Biochemist: The target is the protein component of ribonuclease P from Alphaproteobacteria: MTRLTRRSEYLAANGGKRAPMPGFVLLVRAREDADPTMRIGITVSKKVGNAVARNRVKRRFRALAREVLPAAGIAGADHVLIGRTSAIERPYESLKTELVKALRKVTR

The starting nanobody, numbered sequentially along its chain, is: QVQLVESGGGLVQPRGSLRLSCAASGFSIRNFLMSWYRQAPGKEREMVSTISSSGRATNYSDSVKGRFTISRDNAKNTVYLHMNSLKPEDTAVYYCNAGGNKLIPWGQGTQVTVSS

The two are predicted to dock like this:
């Protein structure tokens, strides 16, 4: 599993499947490279708060992705988590349950 | 309910050919990179081929490149592996999966045996 590093990769994910959850929106886009590697991108809206708040949400989402995507992520796809304001205070176990649910929703 | 069923294996002579099928139910393969794996006795399961969701891009392990062809029919919810120029080293149980996604259970596989 690797990270998205380019703005164009984040923008392309908007053309994929979308699963909104209370703490985030999950975007998943299947790539056309036949590489099974999963990639992860995290964005946090300025609406979430100041830089300290946004960086805390990013750290939580990185931990969440590292725990969940190896088992439940979509091979050969780019995954983007878009943090929402509620993610600041939302329990980690709620975010985890919701990410698994979001991944199941996009696999249908 | 989510299920993958592999078929088409059998006993074949060296240099022979087989066509494996992988029928999916309970989900649509059209959104997934799909893969074929194989597992020989006493060895770990290894990926032999992948195909992108549209079917436009494919990859193969070095051991099968030029001999095997992966394809898909999204309307039939099925993935194929056409195996040519078979060797005894290709003897294994063959499995398909959505790139090892653990939300999609492995099927029982289909045995391919290439006689020496």

Structural biologist: Every structure and binding outcome here is a computed prediction, not a measurement.

Biochemist: Is the binder weaker or stronger with R56K+T58L?

Structural biologist: Much weaker, by prediction. Before and after, these CDR2 positions only graze the target's E32 and A34, so the contacts don't explain the drop. The starting design remains the parent.

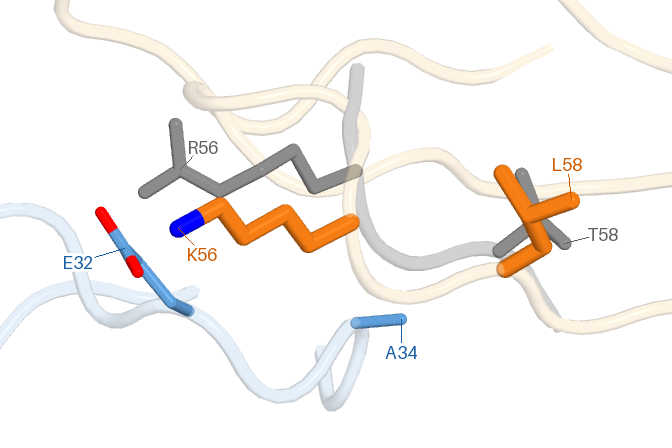
R56K+T58L beside target E32 and A34, with old side chains gray, new ones orange and target residues blue. Throughout, dashed lines are the polar contacts of just the one model drawn; the text goes by what most predictions agree on, which may be fewer bonds.

Biochemist: Would N59L+N101H strengthen its grip?

Structural biologist: No, the predicted grip weakens. In CDR2, leucine cannot replace N59's hydrogen bond to the target's A34 backbone, and binder T50 loses its bond there too. In CDR3, H101 keeps the bond to target G73 and adds one to A72, apparently without compensating. The parent stays.

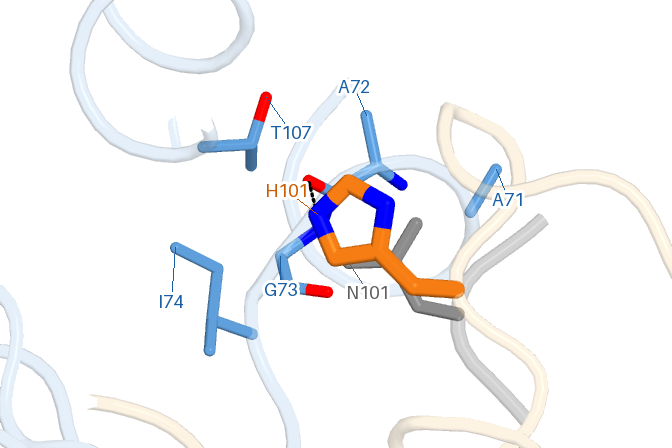
N101H near target A72, G73 and I74.

Biochemist: Does L33F+S54N favour binding or disfavour it?

Structural biologist: The prediction strongly disfavours it. In the parent, CDR1's L33 nestles against target A34, P36 and G76, while CDR2's S54 hydrogen-bonds to target E32. Larger side chains may crowd these loops, but the variant cannot be placed reliably, so that is a guess. It is dropped.

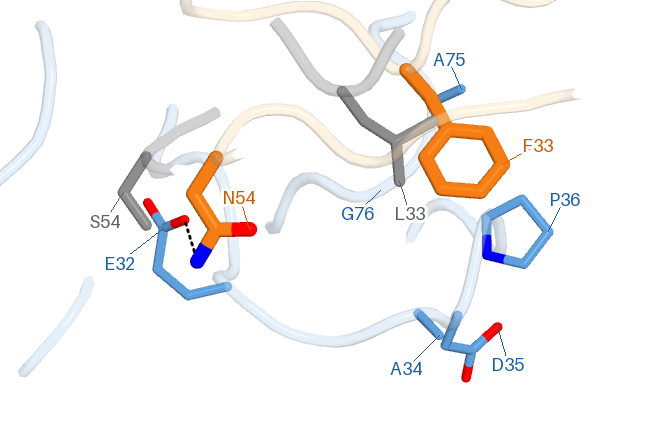
L33F+S54N with target E32, A34, P36 and G76.

Biochemist: S52T+K102I would impair recognition of the target. True?

Structural biologist: Not true; predicted recognition improves, making this the parent. In CDR2, T52 trades serine's hydrogen bond to target E32 for packing against E32 and A34. In CDR3, I102 keeps the backbone pairing with target A71, and a nonpolar side chain may suit that alanine better than lysine. Binder N31 also gains hydrogen bonds to target K17 and T107. Neither change can be credited alone.

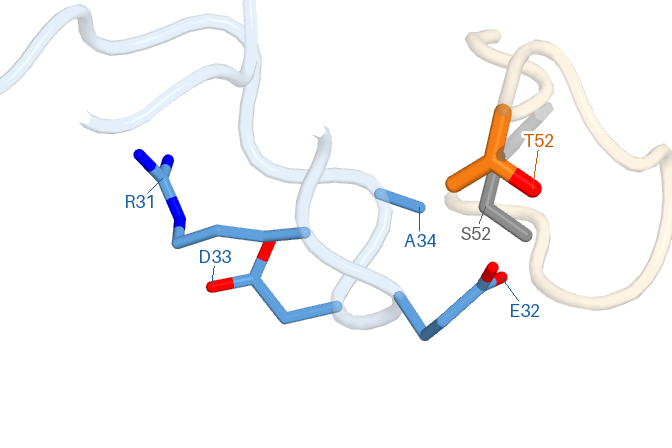
S52T beside target E32, D33 and A34.

Biochemist: Weaker or stronger with N31K+N59T?

Structural biologist: Weaker in the model, so it is set aside. CDR1's position 31 reaches target R108, but its hydrogen bond to target K17 gives way to two positive charges close together, which plausibly repel. T59 touches target A34 much as asparagine does.

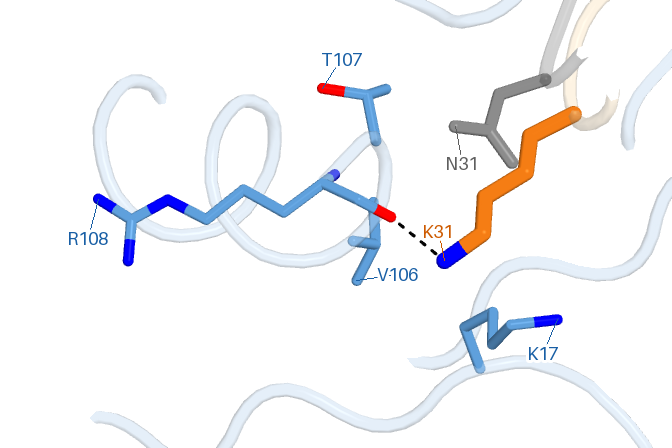
N31K among target K17, T107 and R108.

Biochemist: Would T52S+G99L tighten the hold?

Structural biologist: No, it is predicted to loosen sharply, and the parent stands. S52 recovers its bond to target E32. In CDR3, G99 only brushes target A75, whereas leucine presses against A75 and P36, and binder N31 loses target T107. The loop may need glycine's flexibility, though the contacts don't establish that.

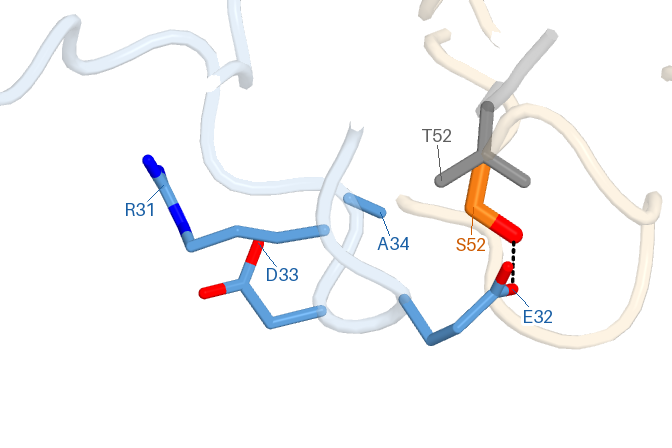
T52S next to target E32 and A34.

Biochemist: Does S53A+L103F help binding or hinder it?

Structural biologist: It helps, according to the prediction, and becomes the parent. The binder's L103, in CDR3, hardly reaches target R104 in the previous parent. Phenylalanine spreads across the target's helical residues A72, V100, L103, R104 and T107, a largely nonpolar patch suited to a broad ring. That seems the likelier contributor, since CDR2's position 53 just skims target A30 either way.

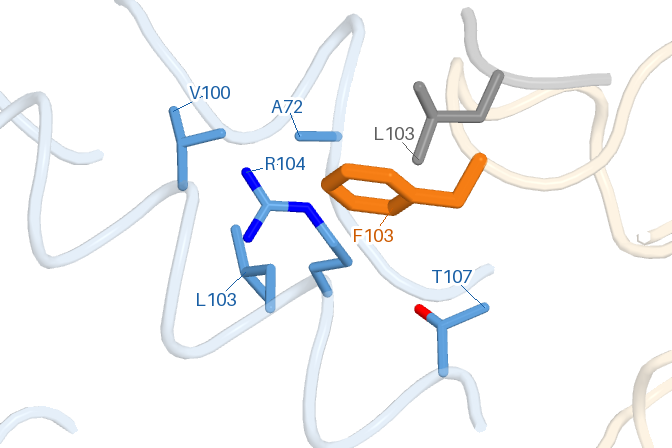
Binder L103F against target A72, V100, L103, R104 and T107.

Biochemist: T52S+F103L would impair recognition. True?

Structural biologist: True, modelled recognition suffers, so the parent is kept. S52 again bonds to target E32, but leucine covers only target A72, L103 and R104, missing V100 and T107. The smaller side chain probably underfills the patch.

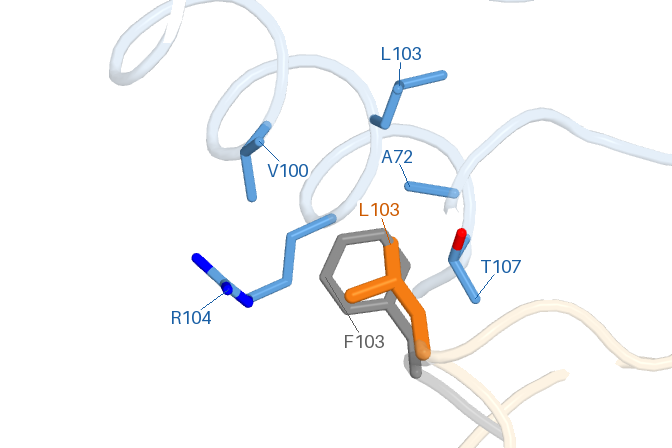
Binder F103L facing target A72, V100, L103, R104 and T107.

Biochemist: Is it weaker or stronger with F32L+T52S?

Structural biologist: Stronger, as computed, and this is the new parent. In CDR1, leucine largely gives up phenylalanine's packing on target I74 and T107. However, S52 regains its bond to target E32, binder N59 bonds to the A34 backbone, and binder A57 meets target D33. CDR2 may sit better, though T52S also appears in two weaker variants, so it is no guarantee.

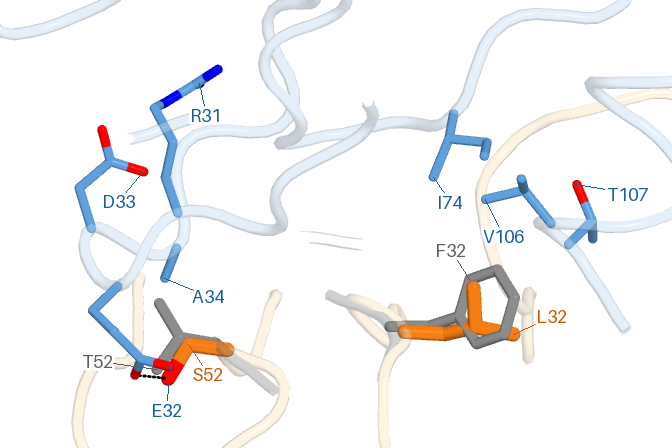
F32L+T52S with target E32, A34, I74 and T107.

Biochemist: Would R30S+F103G strengthen the grip?

Structural biologist: No, the modelled grip is far weaker, and neither change is kept. CDR1's position 30 has no lasting target contact with either residue. Glycine at 103 leaves the helical patch bare, the likely cost, and binder I104 loses target T107.

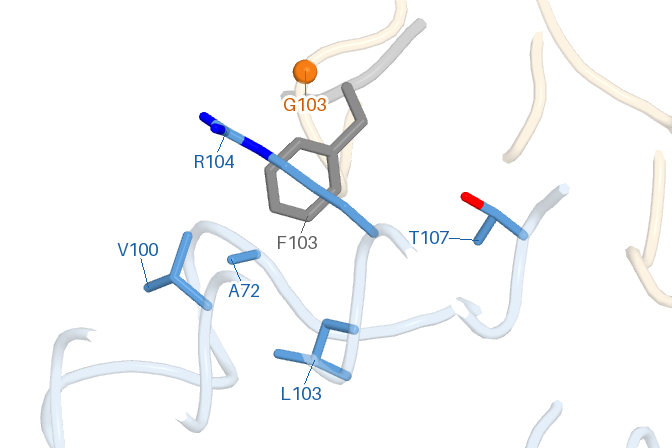
Binder F103G opposite target A72, V100, L103, R104 and T107.

Biochemist: Does G100Y+F103D favour binding?

Structural biologist: It disfavours predicted binding; the parent stays. D103 forms a salt bridge with target R104 but abandons the remaining patch. Y100, replacing a CDR3 glycine with no stable contact, covers much of that surface. Yet binder N101 and I102 lose their hydrogen bonds to the target's G73 and A71 backbone, which may outweigh those gains.

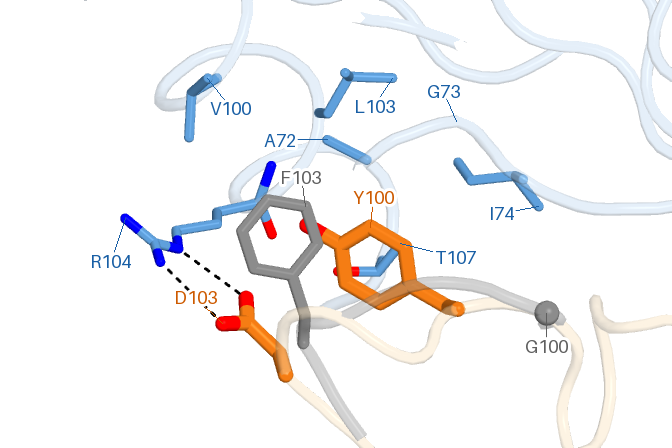
Binder G100Y+F103D near target A72, I74, L103, R104 and T107.

Biochemist: G26W+R56K would impair recognition. True?

Structural biologist: Not true; predicted recognition holds about steady, and the parent is retained. CDR1's position 26 stays clear of the target and 56 still grazes target E32. New contacts from binder V2 and F103 to target R108 bring no evident benefit. Tolerance of R56K here hints that T58L caused the earlier drop, although the parent differs.

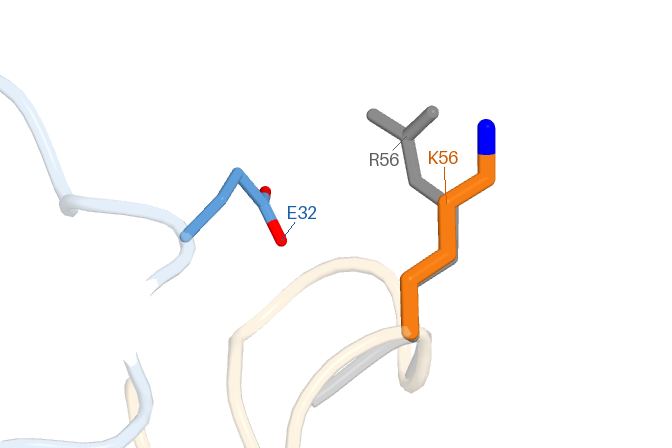
R56K beside target E32.

Biochemist: Weaker or stronger with A53G+F103D?

Structural biologist: Far weaker in the prediction, so it is discarded. G53 gains a backbone hydrogen bond to target E32, and D103 again pairs with target R104. But the ring's packing disappears, as do CDR3's bonds to target A71 and G73. With position 100 unchanged, this suggests F103 helps hold its neighbours in place.

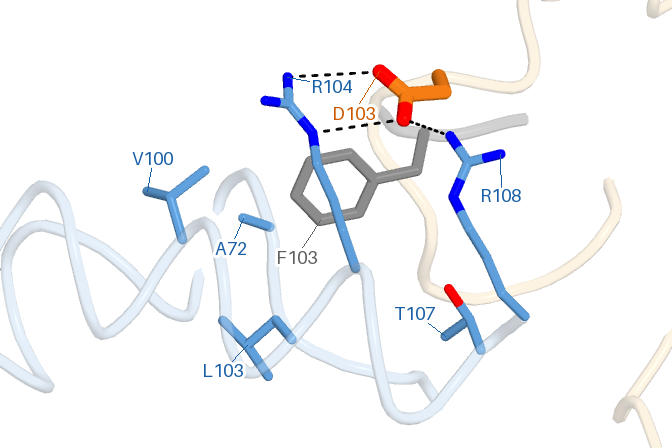
Binder F103D near target V100, L103, R104 and R108.

Biochemist: Would G100Q+F103Y improve the hold?

Structural biologist: No, the computed hold weakens greatly, and the parent stands. Q100 adds hydrogen bonds to target A72, L103 and T107. Y103 bonds to the target's V100 backbone but packs only against R104, and CDR3's bonds to target A71 and G73 vanish again. The hydroxyl may displace the ring, or glutamine may compete for its space.

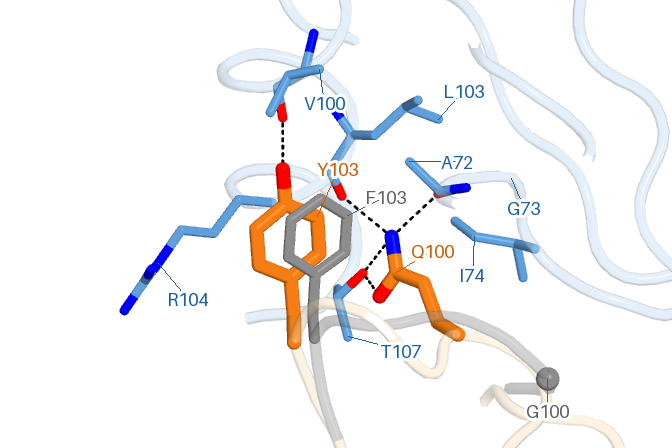
Binder G100Q+F103Y among target A72, V100, L103, R104 and T107.

Biochemist: Does A57S+F103L favour binding or disfavour it?

Structural biologist: The model disfavours it, so it isn't carried forward. In CDR2, S57 keeps alanine's contact with target D33 and adds a bond to the E32 backbone. Leucine once more misses target V100 and T107, consistent with underfilling the patch.

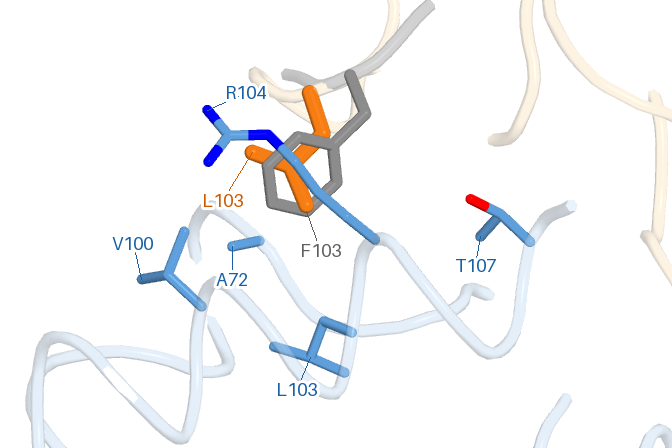
Binder F103L beside target A72, V100, L103, R104 and T107.

Biochemist: T50Y+F103E would impair recognition. True?

Structural biologist: True, and severely in the prediction; the parent stays. In CDR2, tyrosine packs against target A34 and P36, but the bonds from binder T50 and N59 to the A34 backbone go. E103 makes a salt bridge with target R104, which, as with aspartate, seems a poor exchange for nonpolar coverage.

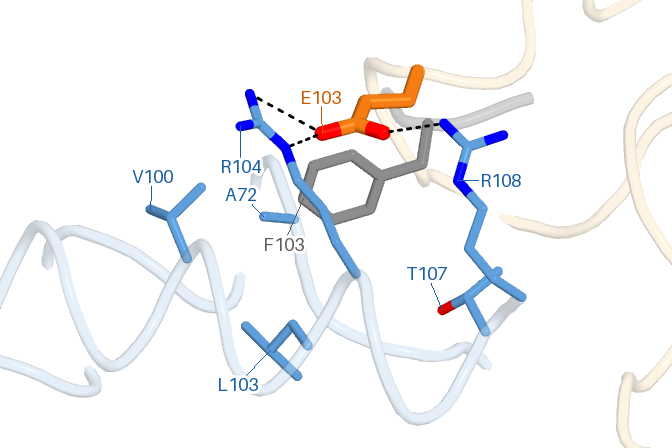
Binder F103E near target V100, L103, R104 and R108.

Biochemist: Weaker or stronger with I51Y+N101S?

Structural biologist: Predicted to be much weaker, and not kept. Serine seems too short to reproduce N101's packing on target A72 and bond to the G73 backbone. CDR2's position 51 makes no persistent target contact either way, but neighbouring S52 loses target E32, so tyrosine may disturb that loop indirectly.

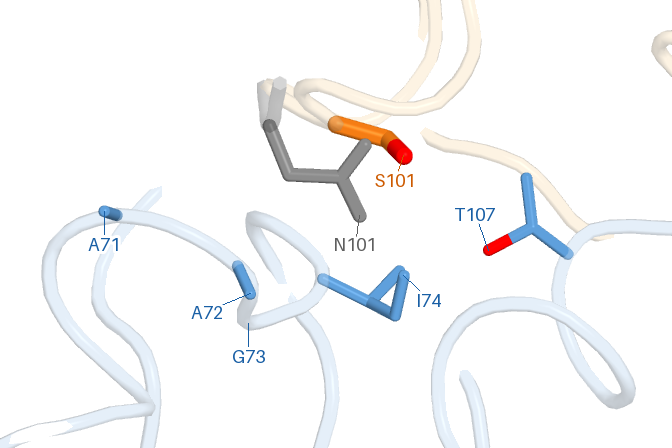
N101S near target A72, G73, I74 and T107.

Biochemist: Which design comes out best overall?

Structural biologist: The one carrying F32L+S53A+K102I+L103F, with position 52 back to serine. Its modelled interface is confident, and it is predicted to bind far better than the start: QVQLVESGGGLVQPRGSLRLSCAASGFSIRNLLMSWYRQAPGKEREMVSTISASGRATNYSDSVKGRFTISRDNAKNTVYLHMNSLKPEDTAVYYCNAGGNIFIPWGQGTQVTVSS

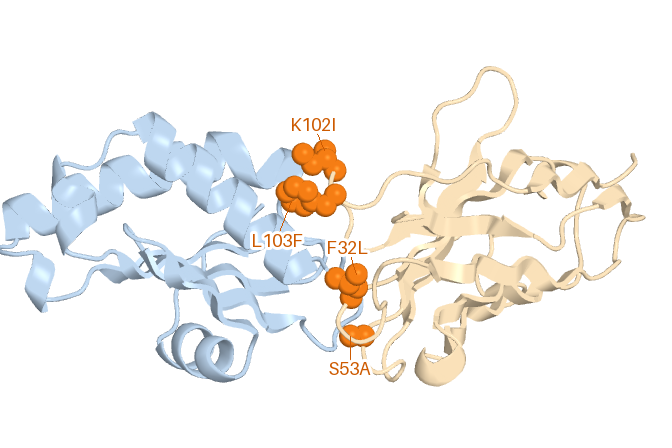
The final complex, with the target pale blue, the binder pale orange and side chains differing from the start as orange spheres.

Biochemist: What does this target want from a binder?

Structural biologist: The predictions favour phenylalanine at binder position 103, covering the target's A72, V100, L103, R104 and T107. Beside it, they favour N101 bonding to the target's G73 backbone and a nonpolar I102 pairing with A71. The target's E32 to P36 loop suits compact polar partners: binder S52 and S54 for E32, and T50 and N59 for the A34 backbone. Binder L33 and framework M47 supply nonpolar packing on P36, while a neutral N31 suits target K17.

With the caveat that changes come in pairs, the predictions argue against smaller, acidic or hydroxyl-bearing replacements at binder 103, a positive charge at 31, and added bulk at 33, 50, 99 or 100. Extra hydrogen bonds or a salt bridge do not appear to repay losing the ring's packing and the backbone bonds beside it.